Biochemist: What are the two sequences?

Structural biologist: The target is a glycosyltransferase family 4 protein from a Chloroflexota bacterium: MISYGFRAPAAAGALPQGIEPGFILAVGTIEPRKNYPRLLAAYRKLRSHPGAVPIVIGRRAGVPQLVIAGRPGWAYGDTLDRIQAEPGVKYLGHVDEPTLAALYENASVLALPSLYEGFGLPLLEAMARGVPAVIGRSGALPELAGGTAVEVDPEDVDAIAGALERLLSDGALRKKLGEAGRQRSAAFTWDRAAAETVEVLRRIGSAL

The starting design, our first baseline, is a 66-residue minibinder: SLSLADKFERWYKVVKKSDNKKLKSLFEEAMELVLKMDEDPENFEKNKKKFKKVLKKFKKEFDKEQ

Backbone model:
Amino acid sequence: MISYGFRAPAAAGALPQGIEPGFILAVGTIEPRKNYPRLLAAYRKLRSHPGAVPIVIGRRAGVPQLVIAGRPGWAYGDTLDRIQAEPGVKYLGHVDEPTLAALYENASVLALPSLYEGFGLPLLEAMARGVPAVIGRSGALPELAGGTAVEVDPEDVDAIAGALERLLSDGALRKKLGEAGRQRSAAFTWDRAAAETVEVLRRIGSAL
Amino acid sequence: SLSLADKFERWYKVVKKSDNKKLKSLFEEAMELVLKMDEDPENFEKNKKKFKKVLKKFKKEFDKEQ
């Protein structure tokens, strides 16, 4: 049996200034596949139209921050400007591994309404830490989650907003899905190794 | 032309579903060597040489299945 535990994960650092625990987390390069325009529209809808069930995360009432970590990519048009201007959104750009670990450890929900994902590394990281997710029904994500995430049509802004609201307003559901995701993540050690390998090759592959 | 990272991602999707134990073992060894090149830069050239040999064997085995 092959073990891929030879790379130790970074210890979590401090949360960046202005970030309160319990936020919605989105991770990934700013590019069209990640579907940030629809995520922003869903977030705005969520903040503007409170549902019947109140959102309370820890001691805070209301819709939490949306925290986005990822470098600018390609073909994003005005998406980055919209991210930086949207009320309640904190854009961090590229973050180092200790900061990324802190983000996953302190998030209430991962938002990954991607139009396509090859490996879904952000979902694997969230699952391993018991963070429930909203995922686009696309690429590898549904099989990886195996029923432990809330699946949406990534082109349906109302569905994205509704899934976020459902998780944010129901702490018992967040705990249930988070625990199920943690248990399931153990089965994907090979998938995690492959995802990490591809990320390394994107950095050093030209030297090979 | 596809980067090595893109090729590896495409190969993975096929290898994951394959019943070919040799193919899977070669792919696993290739993954370990890539991660070692990143983790242990003092041995980069040694691990690069091993990776090239394993990758050549992997490609040969992969092509048999296609």

Biochemist: Where does it sit?

Structural biologist: Its three helices meet the target's last helix, which presents hydrophobic Trp190 and Leu201 alongside charged Asp191 and Arg202. All structures and binding effects here come from prediction, not laboratory measurement.

Biochemist: True or false: editing the binder with F27Y, E28L, E32W and L35M weakens binding.

Structural biologist: False; predicted binding barely shifts. The binder repositions, losing two contacts with the target's Trp190: Phe27's packing and Glu28's hydrogen bond. Leu28 gains the target's Phe119 and Leu121, Trp32 reaches Ala140, and Met35 trades Phe6 for Val200, perhaps compensating.

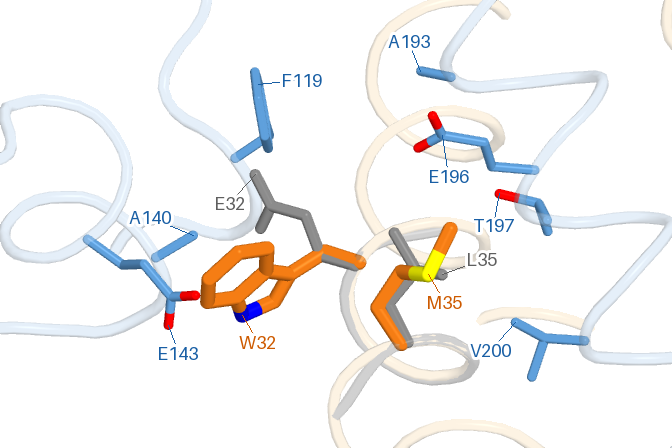
L35M and E32W near the target's Ala140, Glu143 and Val200, with old side chains gray, new ones orange and target residues blue. Throughout, dashed lines are the polar contacts of just the one model drawn; the text counts only contacts that most of the models share.

Biochemist: Your verdict on E9Y with K13W: tighter, looser or the same?

Structural biologist: The same, as modelled. In helix 1, Tyr9 still touches the target's Phe119 but cannot form Glu9's salt bridge to Arg202. Position 13 loses its hydrogen bond to the target's Tyr116. Both polar links seem dispensable.

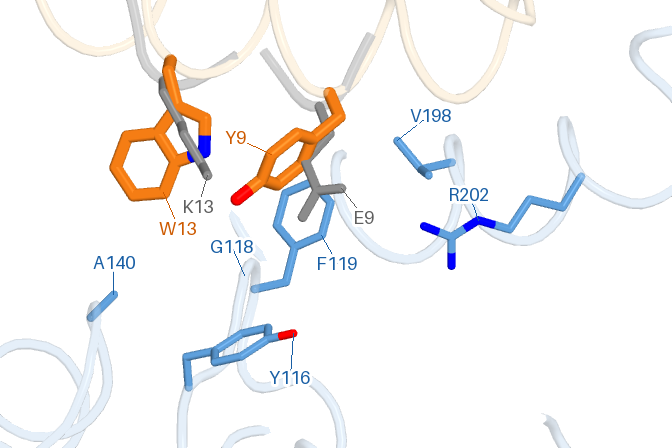
E9Y and K13W with the target's Tyr116, Phe119 and Arg202.

Biochemist: Is K16Y, K24F, F27K and L35Y worth synthesizing for tighter binding?

Structural biologist: No, it is predicted to bind far worse and cannot be reliably placed. It gives up Lys16's salt bridge to the target's Asp191 and Phe27's ring against Trp190, but the blame cannot be assigned.

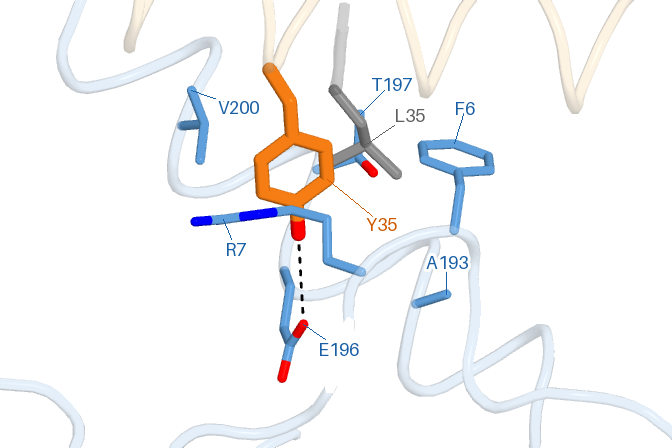
L35Y near the target's Phe6, Arg7 and Glu196.

Biochemist: Which way does binding move with F27M, D38S, E39D and K46E?

Structural biologist: Upward in the prediction, so this becomes the baseline. The binder shifts, and Asp39 in helix 2 hydrogen-bonds to the backbone of the target's Phe119, Gly120 and Leu121, where Glu39 only grazed Arg7. Glu46 in helix 3 gains a salt bridge to the target's Arg71. Met27 still covers Trp190, and Ser38 replaces two salt bridges with a hydrogen bond to Arg203. No edit earns the credit alone.

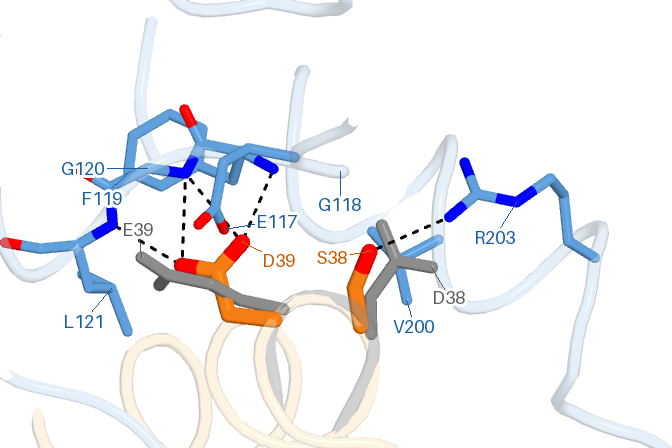
E39D and D38S with the target's Phe119, Gly120, Leu121 and Arg203.

Biochemist: Classify binding with M31N and F51W: increased, decreased or unchanged?

Structural biologist: Sharply decreased, by prediction. Met31 in helix 2 spans the target's Phe6, Trp190, Ala193, Ala194 and Thr197; short, polar Asn31 retains only Thr197. Trp51 keeps the contact with the target's Leu208, so I suspect position 31.

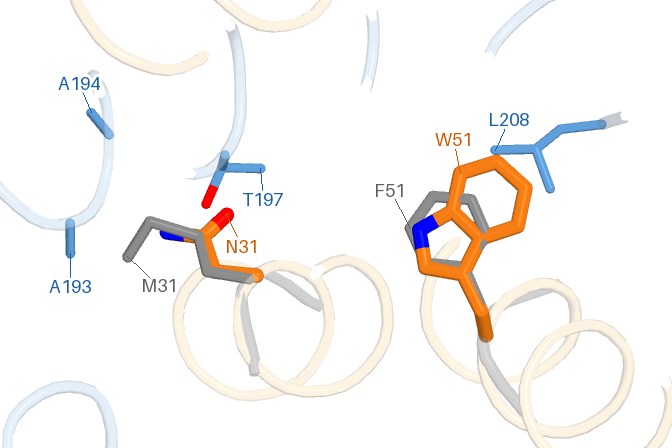
M31N and F51W with the target's Ala193, Ala194, Thr197 and Leu208.

Biochemist: True or false: A5Q, K24N, M31E and L35Q weaken binding.

Structural biologist: True; it is predicted to be much weaker, with no dependable placement. Three nonpolar contact residues turn polar, and a charge on Met31's largely hydrophobic patch is plausibly costly.

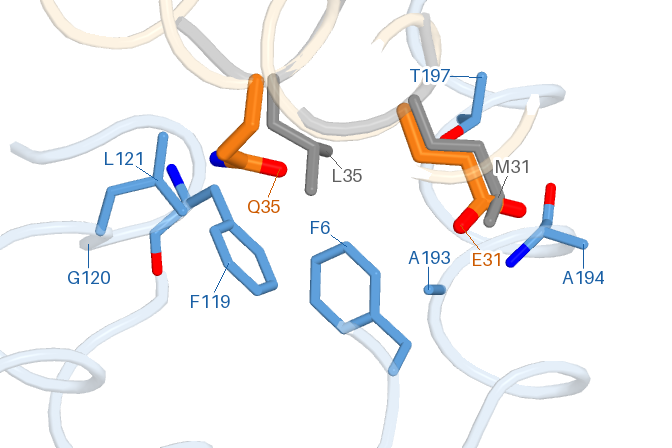
M31E and L35Q overlaid on the baseline, near the target's Phe6, Phe119 and Ala193.

Biochemist: Tighter, looser or the same with F8M and D39E?

Structural biologist: Looser, as computed. Phe8 in helix 1 covers the target's Ala194, Thr197 and Leu201, but Met8 keeps only Leu201. Glu39 loses all of Asp39's loop contacts, suggesting that one extra methylene spoils the geometry.

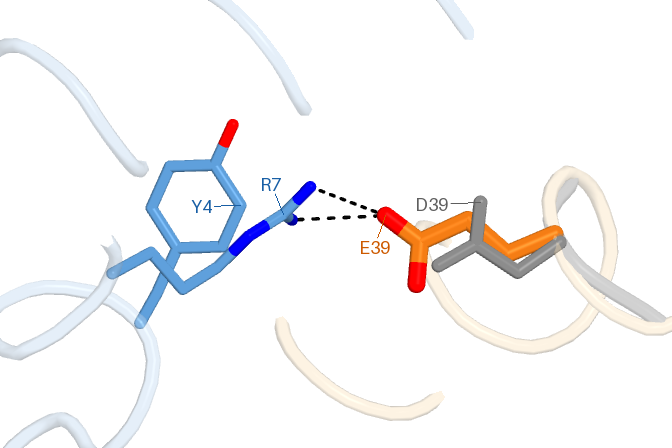
D39E with the target's Tyr4 and Arg7.

Biochemist: Is L35F with E42R worth making?

Structural biologist: No, predicted binding is worse. Phe35 touches more target residues than Leu35, but the binder's Glu32 loses its hydrogen bond to Tyr4. In the binder's loop, Arg42 removes a like-charge pairing with the target's Glu31, yet loses a hydrogen bond to Trp74's backbone. Extra contact need not mean better fit.

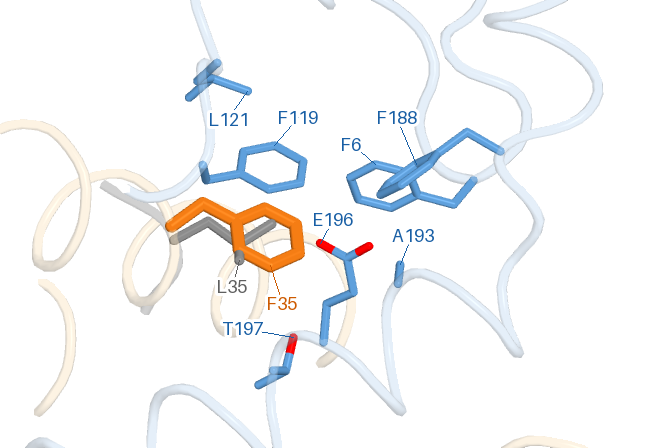
L35F among the target's Phe6, Phe119, Phe188 and Glu196.

Biochemist: Where does binding go with F8A, M27R, D39E and K52I?

Structural biologist: Steeply downward in the prediction, and the binder docks differently. Arg27 leaves the target's Trp190, Glu39 leaves the loop, and Ala8 and Ile52 find new partners. Probably too many anchors go at once.

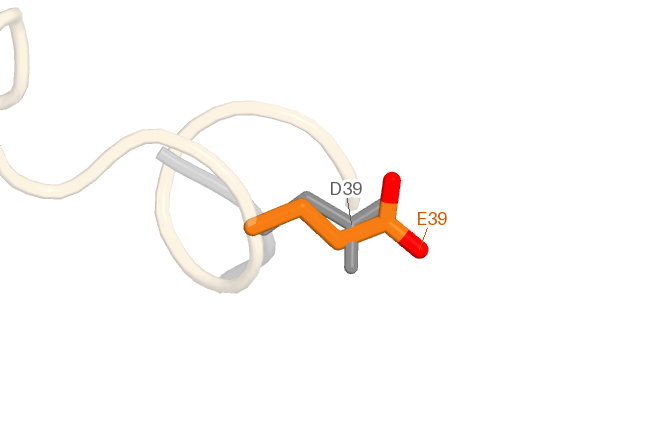
D39E, with no target residue near enough to draw.

Biochemist: How would you classify E28I, M31L, L35S and K36I?

Structural biologist: Predicted binding is greatly decreased. Along helix 2, Ile28 cannot hydrogen-bond to the target's Trp190, Leu31 misses Ala193 and Ala194, and Ser35 and Ile36 both let go of Leu121. Keeping position 31 hydrophobic is not enough in this combination.

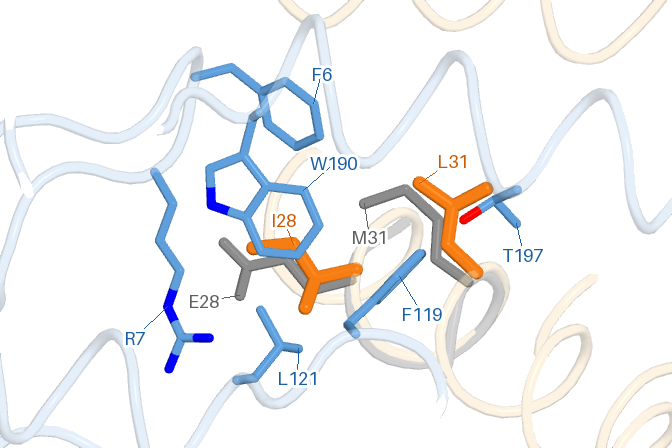
M31L and E28I with the target's Phe6, Arg7, Phe119 and Trp190.

Biochemist: True or false: Y12F, E28D, K48E and F51I weaken binding.

Structural biologist: True, as modelled. Lacking the hydroxyl, Phe12 loses Tyr12's hydrogen bonds to the target's Asp191. Asp28 keeps Trp190 but loses Phe6, Glu48 drops the hydrogen bond to Ala207's backbone, and Ile51 only brushes Leu208. Any could contribute.

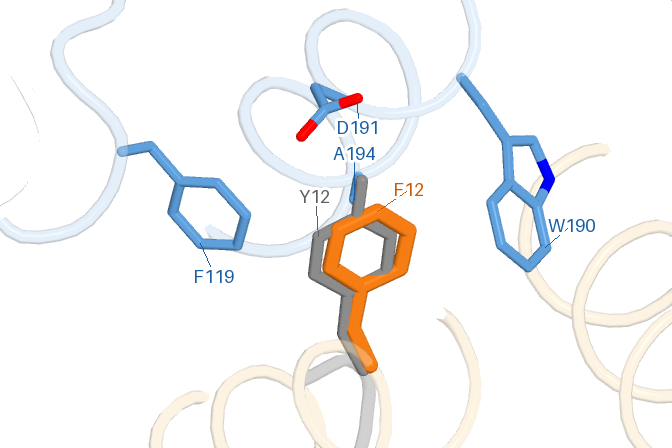
Y12F beside the target's Phe119, Trp190, Asp191 and Ala194.

Biochemist: Your verdict on K16F, E46A, K48R and K52S?

Structural biologist: Looser, the prediction says. Phe16 and Ala46 forfeit salt bridges to the target's Asp191 and Arg71, and Arg48 misses Ala207's backbone. Those polar links may help position the binder, which now shifts.

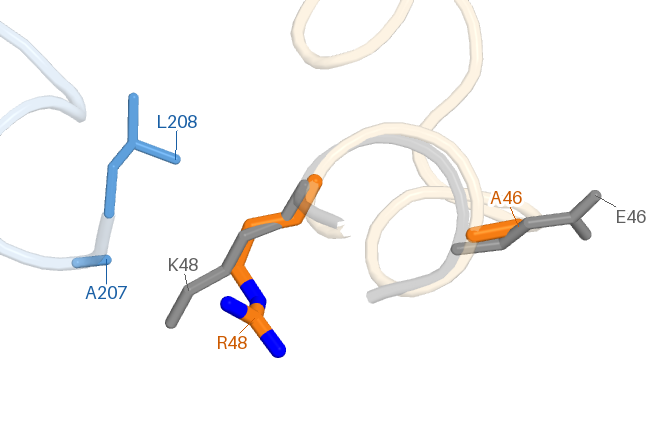
K48R and E46A with the target's Ala207 and Leu208.

Biochemist: Is S38A with K59E worth synthesizing?

Structural biologist: Probably not; predicted binding looks unchanged. Ala38 still rests on the target's Val200, so Ser38's hydrogen bond to Arg203 seems optional. Position 59 has no lasting contact either way.

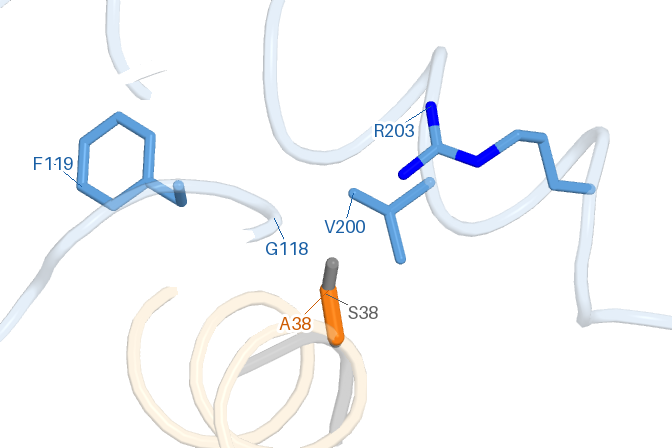
S38A near the target's Val200 and Arg203.

Biochemist: Which direction with E32L and V34Y?

Structural biologist: Far downward, as computed. Leu32 gives up a hydrogen bond to the target's Tyr4 and a salt bridge to Arg7. Tyr34 reaches further, to Ile204 and Leu208, but the binder's Leu35, Met37 and Ser38 each lose a contact, suggesting the ring crowds this interface.

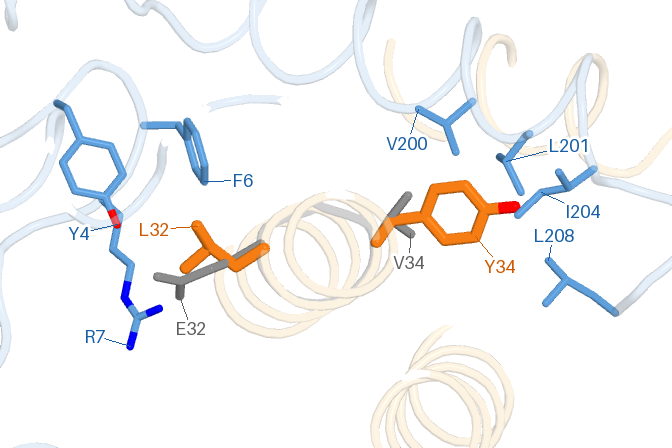
V34Y and E32L with the target's Arg7, Val200, Ile204 and Leu208.

Biochemist: Increased, decreased or unchanged with F8L, E28D, M31D and K52Q?

Structural biologist: Heavily decreased in the prediction, with no trustworthy binding arrangement. Shrinking Phe8 and putting a carboxylate at position 31 plausibly undermine the hydrophobic center together.

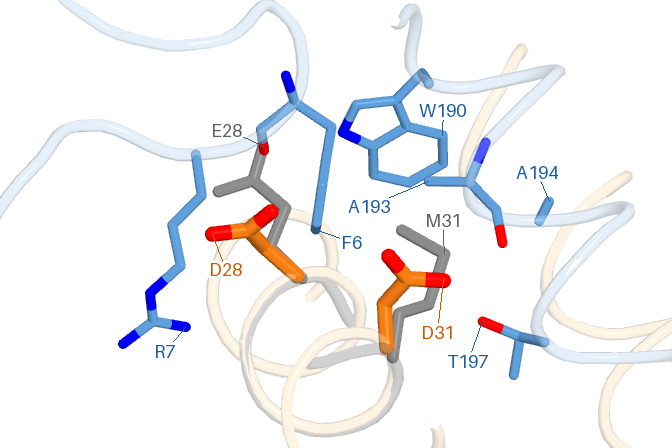
M31D and E28D overlaid on the baseline, near the target's Phe6, Trp190 and Ala193.

Biochemist: True or false: E32Y with E65D weakens binding.

Structural biologist: False; it is predicted to bind more strongly and becomes the baseline. Tyr32 in helix 2 lies against the target's Arg7 and Leu121. It sacrifices Glu32's hydrogen bond and salt bridge but removes a negative charge near the target's Glu125. Position 65 has no steady contact, so Tyr32 is the likelier cause.

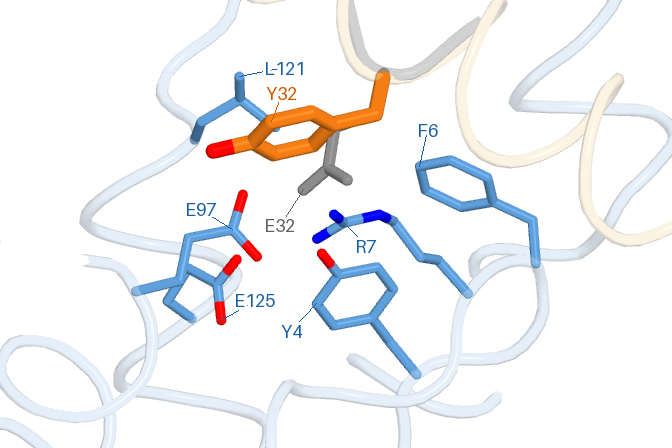
E32Y with the target's Arg7, Leu121 and Glu125.

Biochemist: And D19K with K59E: tighter, looser or the same?

Structural biologist: The same, by prediction. Neither position, one in a loop and one in helix 3, holds on to the target before or after its charge reversal.

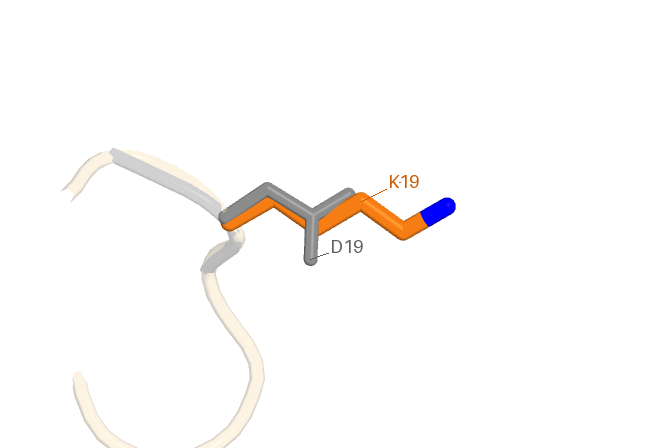
D19K, with no target residue within drawing range.

Biochemist: Which design is best overall?

Structural biologist: The one carrying F27M, E32Y, D38S, E39D, K46E and E65D, confidently placed and predicted to bind far better than the start: SLSLADKFERWYKVVKKSDNKKLKSLMEEAMYLVLKMSDDPENFEENKKKFKKVLKKFKKEFDKDQ

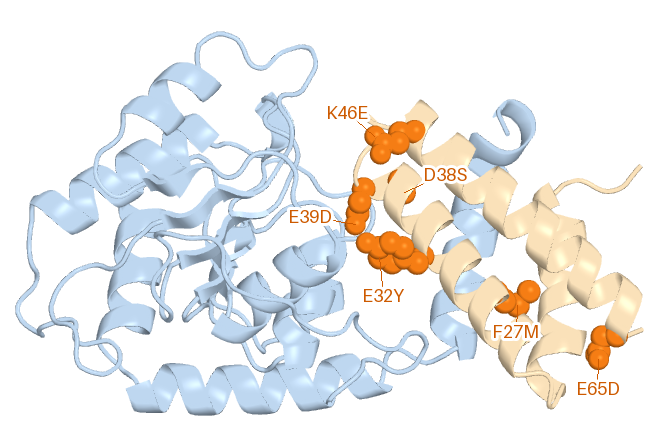
The final complex, target pale blue and binder pale orange, with side chains that differ from the start as orange spheres.

Biochemist: So what does this target want?

Structural biologist: The predictions favor a hydrophobic center on its last helix, built from the binder's Phe8, Met31, compact Val34 and medium-sized Leu35, with nonpolar position 27 against the target's Trp190. Around that, they favor the binder's Tyr32 against Arg7 and Leu121, and short Asp39 on the Phe119 loop. Polar anchors complete it: Tyr12 and Lys16 to the target's Asp191, Glu46 to Arg71, and Lys48 to Ala207's backbone.

They disfavor polar residues at binder positions 31 and 35, rings at 34 and 35, smaller side chains at 8 and positive charge at 27. Every candidate combines edits, so these single-position preferences remain inferences.